Side-chain changes in a minibinder against a bacterial pseudouridine synthase

The starting design is a 65-residue minibinder that lays its fourth helix across strands of a bacterial pseudouridine synthase. All structures and outcomes described here are predictions, and none has been checked by experiment.

Target sequence: MKKKASHFDKFKPKKSNAAIKEQFKQEKRKYKKEKEEFFEKKKAETRAQQAGVRSRGAVVSSTPTPITHSRPQTSSQMPLNKYIAHAGICGRREAAEMVKKGLVKVNGKVITEPGHKVLPTDDINVNNKKTFLAKNLVYILLNKPKDYITTTDDPQNRKTVLDIIGKATTERVYPVGRLDRNTSGVLLLTNDGELAQKLTHPSNEIKKVYHVTLDKPLVQKDFDKILSGVKLEDGPASVDVLAYADIKDKTQVGVEIHSGRNRIVRRIFEVLGYDVKNLDRVIFAGLTKKNIERGKFRFLSEKEVRDLKHFGKGK

Starting binder sequence: MSKKKEYKNEVLRKILEFLEKDLGIKPSDVDPNDEELFEKAVKYFRDLGVSDEQAMLFFKIYFSQ

The predicted pose of the binder on its target:
């Protein structure tokens, strides 16, 4: 008990004459929020300075090009052995041997001539596995509606986000990260594996912002608990920023978080006895759903792609 | 269409008037990641006792629509 009194004195690095309240928890929470906000502001300033360096690079004018770069040879033929080598299976010498051995089919027919001309649209199999040339990179931003899944291994014919994309591209794209079936909002789809890995790797601390609607108002005690951390089955969890998203309606909550753990936002509130009635991701890695209606999509601009690539690389 | 049909929040109304009247910026053109614009708008939240943290999340959510 004597040490508890001195313990409280240690929590005040500033000599605040503001009354030391029995509810120092509220002052500690406000102070912690201000420090976190200040820290995030400095972090954003550092990223803006890195973006400024890229802007100097962008001042080096380049010919405007579509985001989806088509290689010149999309309309031209190439020898089958060259195709196999460019698909990354093996070297040209080995590719020629595979073709001669009858291990390669073109449009369902075995071809044994390594110089056989093929088109990018031909169906080419090596050892009964489809092969593809180097792909045109595609970046699609979707405002995901509810009831669509992001997994590619669903055996149940459930609707996927790829069904929404439809024929917008001939390239095979996949979602970057995940949104639950009943979660809506910003979702990036791409075939750029390096970018996808950067944007999902935990070490890169990619920020997401959610708008959460709860079944009942978030009380102050629970608000403070989320900021200090809650215990989940896979370890402790907290958010980077938490705030009410409506001044009068405390069921509306904004969450900024960098964790990509499964259902993390829902689990944080559920462990405290709340039901998440609606969860909408409004920002992912600086990308927003602005001017994209629910269930609609667009391609990223060149600037957006550069910002994403530099963010993951230039840190 | 995710735009709210009405301005239920006095602070939001003041911010939208400030943007259009003083800066000539339509709400549809606001970049939710524009830190400089946020810093100009945060003062309207402080006048009502709303924390800067709440102001920032509100700004991001509203202008991401």
């Amino acid at each position: 008990m004597k040490k508890k009194a001195s313990h409280f004195d240690k929590f005040k690095p500033k000599k605040s004459n503001a009354a030391i309240k029995e509810q120092f928890k509220q002052e500690k929470r406000k102070y912690k929020k201000e420090k976190e906000e200040f820290f995030e502001k400095k972090k954003a300033e550092t990223r803006a300075q890195q973006a400024g360096v890229r802007s100097r690079g962008a001042v080096v004018s380049s010919t405007p090009t579509p985001i989806t770069h088509s290689r010149p040879q999309t309309s031209s033929q190439m020898p089958l052995n060259k195709y196999i080598a460019h698909a990354g299976i093996c070297g040209r010498r080995e590719a020629a041997e595979m073709v001669k051995k009858g291990l390669v089919k073109v449009n369902g027919k075995v071809i044994t001539e390594p110089g056989h001309k093929v088109l990018p649209t031909d169906d080419i199999n090596v050892n009964n596995k489809k092969t593809f040339l180097a792909k045109n990179l595609v970046y699609i931003l979707l405002n995901k509606p509810k009831d669509y899944i992001t997994t590619t291994d669903d055996p149940q014919n459930r609707k996927t986000v790829l069904d929404i994309i439809g024929k917008a591209t001939t390239e095979r794209v996949y979602p970057v990260g995940r949104l639950d079936r009943n979660t809506s909002g910003v979702l990036l789809l791409t075939n750029d594996g390096e970018l996808a890995q950067k944007l999902t790797h935990p070490s890169n601390e990619i920020k997401k912002v959610y708008h959460v609607t709860l079944d009942k108002p978030l009380v102050q005690k629970d608000f403070d608990k989320i900021l200090s951390g809650v215990k989940l089955e896979d370890g402790p969890a907290s958010v980077d920023v938490l705030a009410y998203a409506d001044i009068k309606d405390k069921t509306q909550v904004g969450v900024e978080i960098h964790s990509g753990r499964n259902r993390i936002v829902r689990r944080i509130f559920e462990v405290l006895g709340y039901d998440v009635k609606n969860l909408d991701r409004v920002i992912f890695a600086g990308l927003t759903k602005k001017n994209i209606e629910r269930g609609k999509f667009r391609f990223l601009s060149e600037k957006e792609v550069r910002d994403l690539k530099h963010f993951g690389k230039g840190k | 269409m995710s735009k709210k049909k009405e301005y239920k929040n006095e602070v939001l109304r003041k911010i939208l008037e400030f943007l259009e009247k003083d800066l000539g910026i339509k709400p549809s053109d606001v970049d939710p990641n524009d830190e400089e614009l946020f810093e100009k708008a945060v003062k309207y939240f402080r006048d009502l006792g709303v924390s800067d943290e709440q102001a920032m999340l509100f700004f991001k959510i509203y202008f991401s629509q």

Residues numbered above 200 belong to the target, and the rest to the binder unless stated otherwise. Along the fourth helix, Glu53, Gln54, Leu57 and Phe58 cover the stretch from Val241 to Ala245, Lys60 pairs with Glu256, and Ile61 rests on His211. The binder's tail and its loop from Pro27 to Asn33 meet the target loop around Lys290.

The first trial, E35Q/L57Y, changes a third-helix glutamate with no lasting target contact and a leucine lying against Val241, Leu242, Ala243 and Gly254. The variant scores far below the starting design. It cannot be placed reliably on the target, perhaps because tyrosine is too bulky for the leucine's site, although the two changes are not separated.

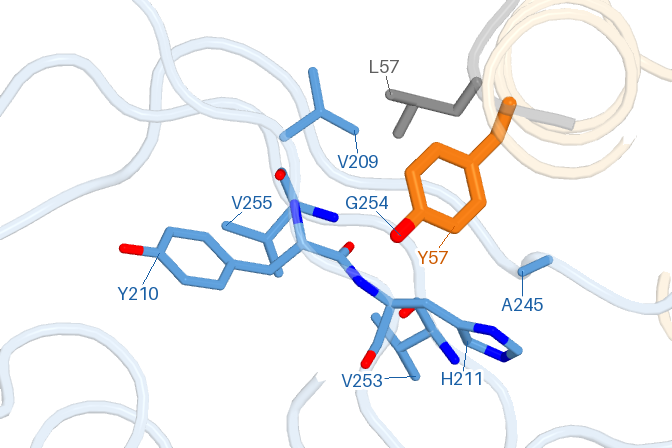
L57Y laid onto the earlier pose near target His211, Ala245 and Gly254, with the old side chain gray, the new one orange and target residues blue. Each close-up shows one of several predicted models, with close polar atoms joined by dashes; the text goes by what most predictions agree on, which may be fewer bonds.

In M56F/Q65N, the original methionine on the fourth helix has no regular partner, while the terminal glutamine hydrogen-bonds to Lys289. This pair outperforms the start in silico and becomes the current lead. The pose shifts, Phe56 settles against Val241 and Glu256, and Asn65 keeps the bond to Lys289. Extra surface buried by the ring may help, but either change could be responsible.

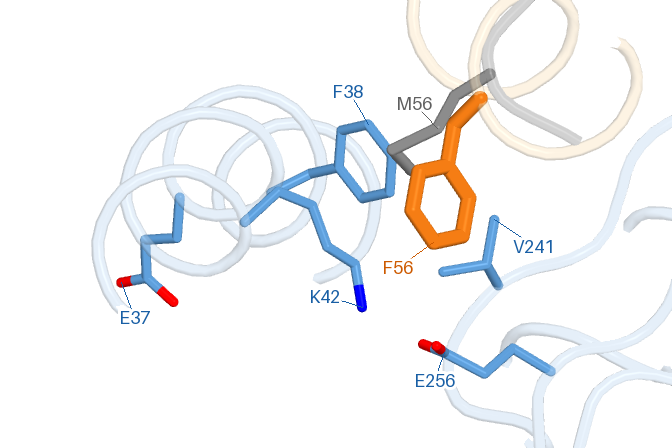
M56F beside target Phe38, Val241 and Glu256.

F58N replaces a fourth-helix ring that now only grazes Ala245. The modelled interaction gets much stronger, and the change is carried forward. Asn58 contacts Ala245 and hydrogen-bonds to the backbone of Tyr244, suggesting that exposed main chain here suits a small amide better than a ring. As the binder moves, Asn9 bonds to the Ala245 backbone, Pro27 gains a backbone bond to Lys290, and Ser28 switches from Lys290 to Asn291. Gln54 gives up its own bond to Tyr244, and Val11 leaves Ile247.

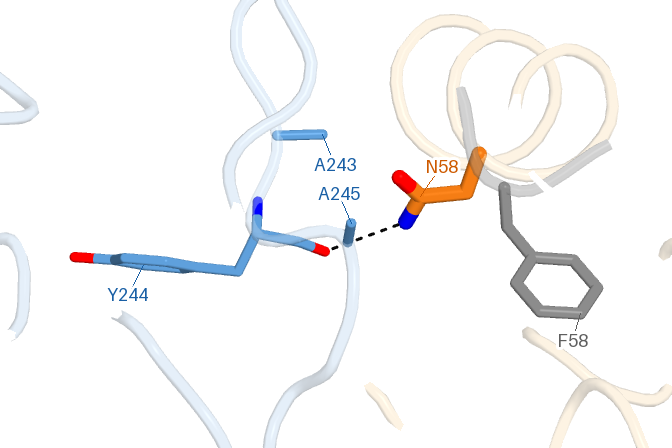
F58N with target Ala243, Tyr244 and Ala245.

L57V shortens the leucine, which in the current lead nestles among Val209, Val241, Leu242, Gly254 and Val255. It underperforms by a wide margin in silico. Val57 touches Ala243, Ala245 and Gly254, and the displaced binder loses the bonds from Gln54 to Leu242, Pro27 to Lys290 and Ser28 to Asn291, though others form. Valine probably cannot reach far enough into this hydrophobic patch.

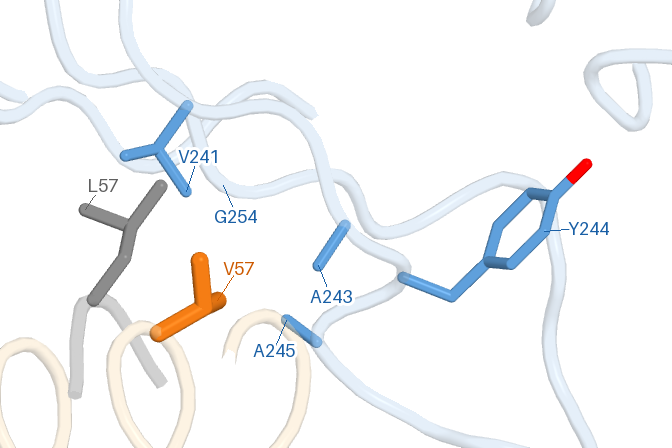
L57V near target Val241, Ala243 and Gly254, with the old binder laid onto the new pose.

L57I puts an isomer of leucine into the same patch. The result scores far below the current lead. Ile57 meets Val241, Ala243, Ala245 and Gly254 but misses Val209, Leu242 and Val255, and the same hydrogen bonds disappear as with valine. Since size and hydrophobicity are preserved, shape seems to matter: isoleucine branches next to the backbone, whereas leucine carries its bulk farther out.

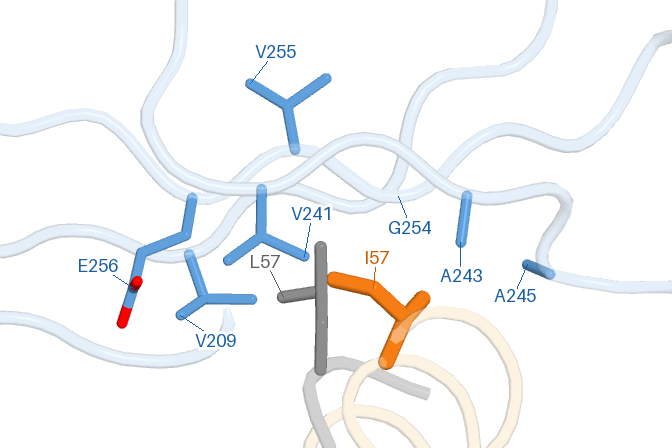
L57I among target Val209, Val241 and Gly254, with the old binder laid onto the new pose.

N58V/F63Y alters the asparagine bonded to Tyr244 and, at the end of the helix, a phenylalanine whose backbone bonds to Lys290. The modelled interaction becomes much weaker, and no dependable pose emerges. Valine's side chain cannot hydrogen-bond to the strand, which is a plausible cause, though the added hydroxyl at position 63 may also contribute.

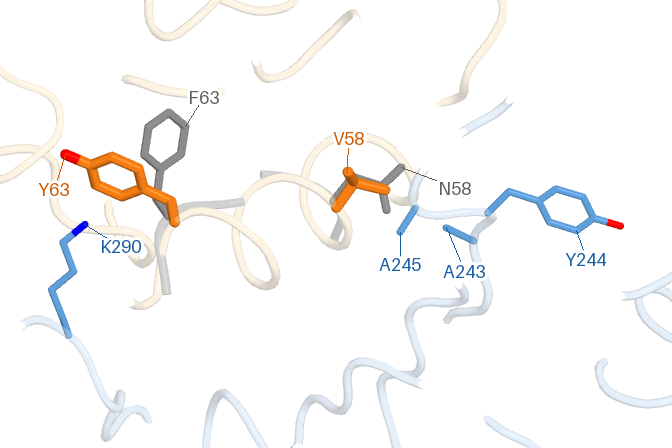
N58V/F63Y laid onto the earlier pose near target Tyr244, Ala245 and Lys290.

Q54V/K60H changes two polar residues of the helix. Gln54 bonds to the Leu242 backbone and touches Ala243, while Lys60 forms a salt bridge with Glu256 and leans on Ile283. In silico, the pair greatly underperforms the current lead. Its placement is uncertain, but valine lacks the amide and histidine is shorter than lysine and mostly uncharged, so both polar links are probably compromised.

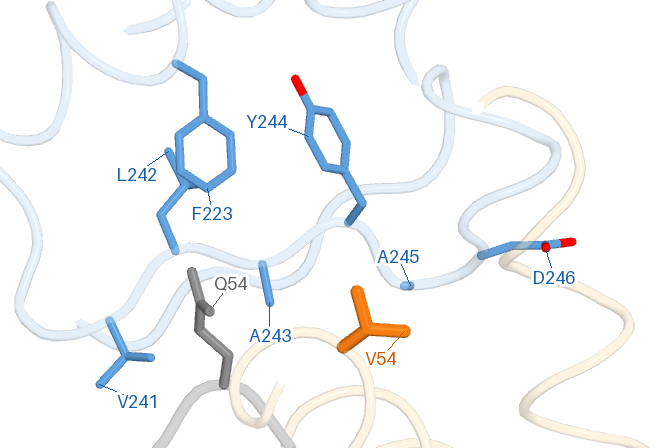
Q54V laid onto the earlier pose near target Leu242, Ala243 and Tyr244.

L57M/N65E combines a change in the hydrophobic patch around Val241 with one at the terminal asparagine bonded to Lys289. It scores far below the current lead. Met57 reaches Val241, Ala243, Gly254 and Val255, but not Val209 or Leu242, and Asn9 and Gln54 lose their bonds to target backbone. Glu65 gains a salt bridge with Lys289 and a main-chain bond with Asn291, yet sits near the like-charged Asp280. A poorer fit, repulsion or both could outweigh those gains.

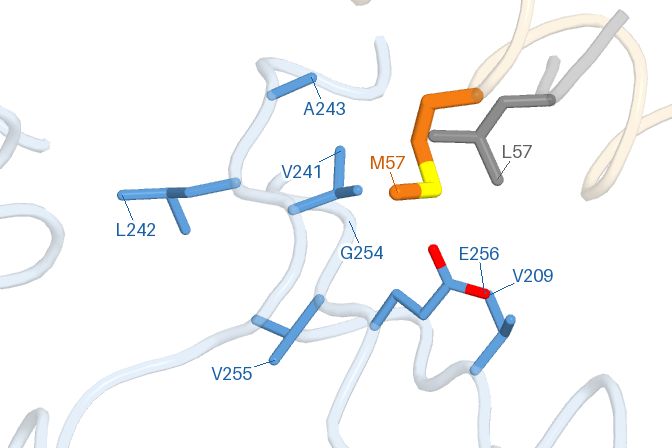
L57M surrounded by target Val209, Val241, Gly254 and Val255.

F63L substitutes an aliphatic side chain at a residue that engages Lys290 through its backbone. The modelled interaction weakens sharply. Leu63 merely brushes Lys290, Tyr62 loses its bond to Ala245, and Ser64 comes away from Lys289. The ring may help position the end of the helix, though its direct target contacts do not explain so large an effect.

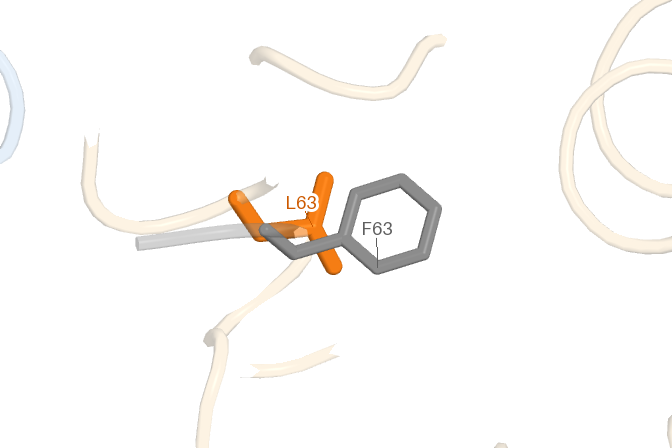
F63L with the old binder laid onto the new pose and no target residue near enough to draw.

Y62R/S64R replaces a tyrosine bonded to the Ala245 backbone and a tail serine that lies against Val282 and Lys289 while pairing main chains with Lys290. This variant scores far below the current lead and has no well-defined pose. Long, positive side chains may crowd the site or be repelled by nearby target lysines, but neither change is tested alone.

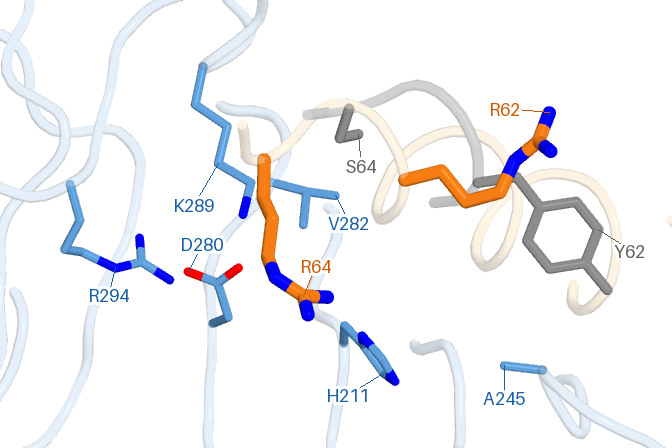
Y62R/S64R laid onto the earlier pose near target Ala245, Val282 and Lys289.

E53S trims a helix glutamate that rests on Val241. The variant underperforms heavily in silico. Ser53 makes only glancing contact with the target's Phe11, Val241, Leu242 and Ala243. Phe56 and Val11 gain packing in the shifted pose, but Pro27, Ser28 and Gln54 lose hydrogen bonds. Glutamate's methylene groups may provide a support that serine is too short to offer.

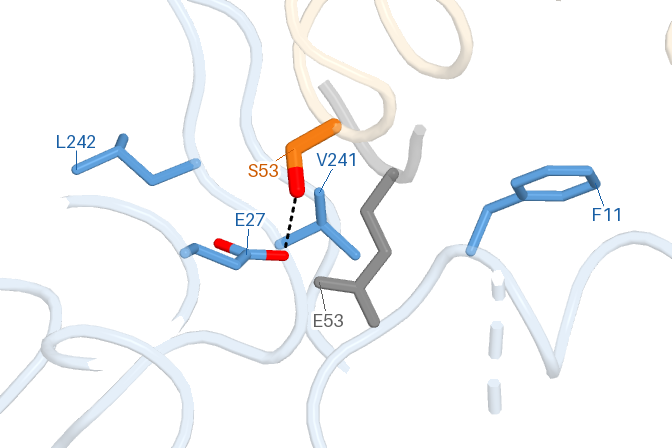
E53S near target Phe11, Val241 and Leu242, with the old binder laid onto the new pose.

With F63K/N65I, the positions changed are those bonded to Lys290 and Lys289, respectively. The modelled interaction is far weaker, leaving the binder without a trustworthy placement. Lysine brings positive charge toward a lysine-rich target loop and isoleucine removes a polar side chain, so either could be at fault.

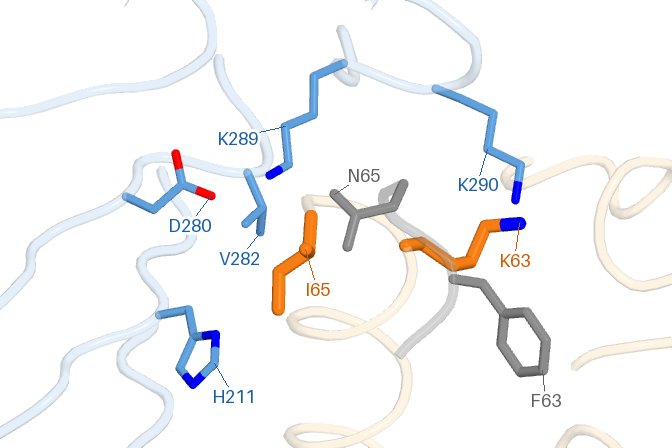
F63K/N65I laid onto the earlier pose near target Asp280, Lys289 and Lys290.

Q54R/L57I exchanges the glutamine bonded to Leu242 and the leucine packed one helical turn away. The combination scores far below the current lead. Arg54 bonds instead to the Asp246 backbone, Ile57 again misses Val209, Leu242 and Val255, and the salt bridge from Lys60 to Glu256 breaks. Arginine does not rescue L57I, but its own effect remains unclear.

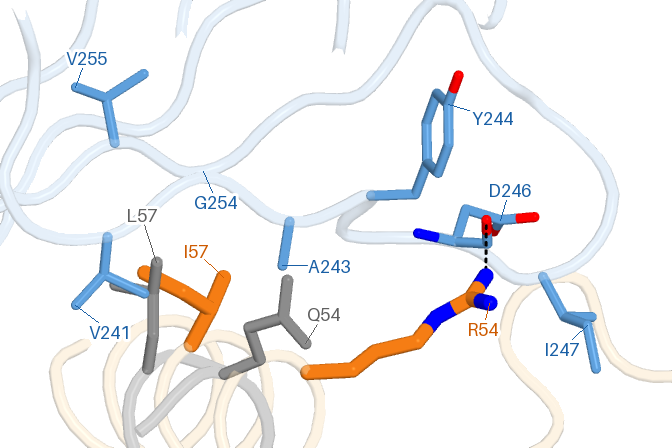
Q54R/L57I near target Val241, Asp246 and Gly254, with the old binder laid onto the new pose.

L12F/P27Y changes a second-helix leucine without persistent target contact and a loop proline whose backbone bonds to Lys290. It outperforms the current lead in silico and takes its place. The pose shifts, yet Phe12 still has no steady partner and Tyr27 keeps the same backbone bond. These contacts do not explain the gain, which might come from altered internal packing or loop geometry.

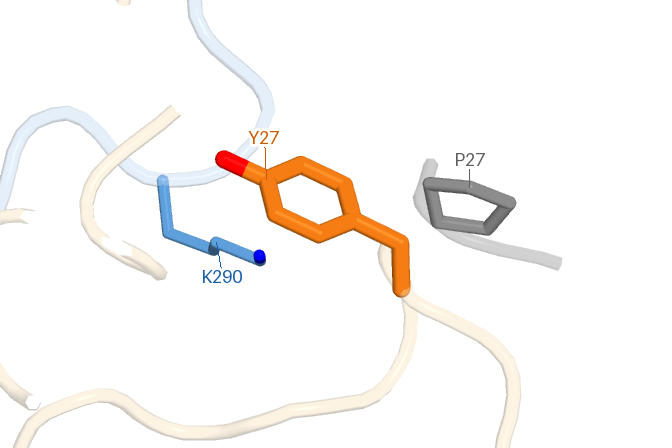
P27Y beside target Lys290.

Y27R/S64V replaces that tyrosine and the serine beside Val282, both bonded through their backbones to Lys290. The modelled interaction gets weaker, and neither change is kept. Arg27 preserves its bond, whereas Val64 lies against Val282, Ile283, Thr288 and Lys289 but loses the main-chain pairing. Hydrogen bonds from Asn9 and Val30 also vanish, as does a salt bridge from Glu10 to Lys248. The added packing apparently fails to offset the lost polar links.

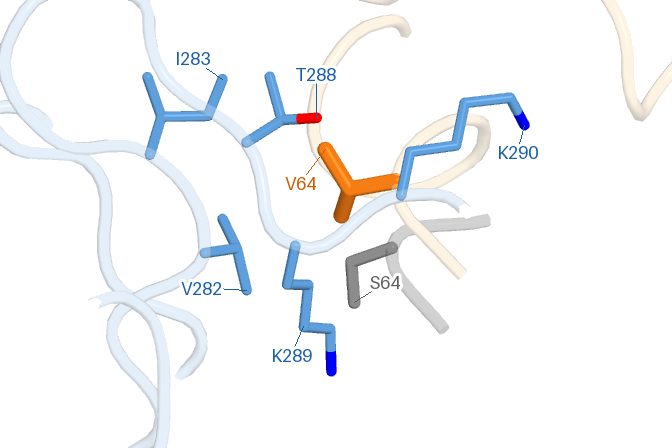
S64V with target Val282, Ile283, Thr288, Lys289 and Lys290.

The best design overall carries L12F/P27Y/M56F/F58N/Q65N. It scores far above the start, and its interface is predicted with confidence.

Final binder sequence: MSKKKEYKNEVFRKILEFLEKDLGIKYSDVDPNDEELFEKAVKYFRDLGVSDEQAFLNFKIYFSN

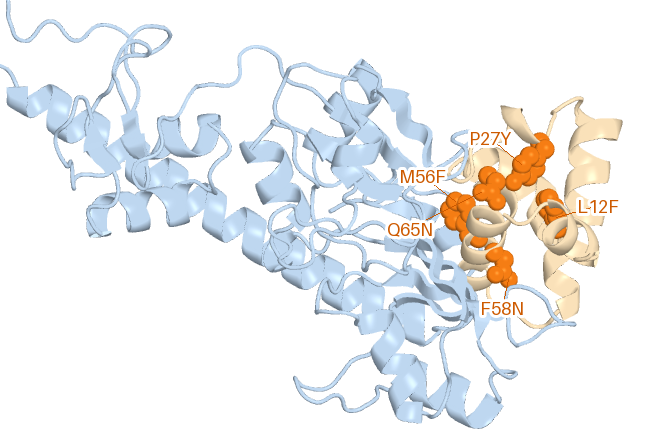
The final complex, with the target pale blue, the binder pale orange and side chains that differ from the start as orange spheres.

Against this target, the predictions favor a helix with leucine at position 57, fitted to the patch around Val209, Val241 and Val255, and a small amide at 58 that bonds to the Tyr244 backbone. They also favor glutamate over serine at 53 and phenylalanine over leucine at 63. Paired changes give less direct support for hydrogen-bonding side chains at 54, 62 and 65, lysine at 60, and a small residue at 64 whose main chain can pair with Lys290. Aromatic residues at 12, 27 and 56 accompany gains, but none is tested alone, and Phe56 is not among the final contacts. The predictions disfavor β-branched residues at 57, and variants with new positive charge at 62 to 64 all fare poorly. Extra hydrophobic contact appears to be a poor trade when it costs hydrogen bonds to the target's strand or to the loop around Lys290.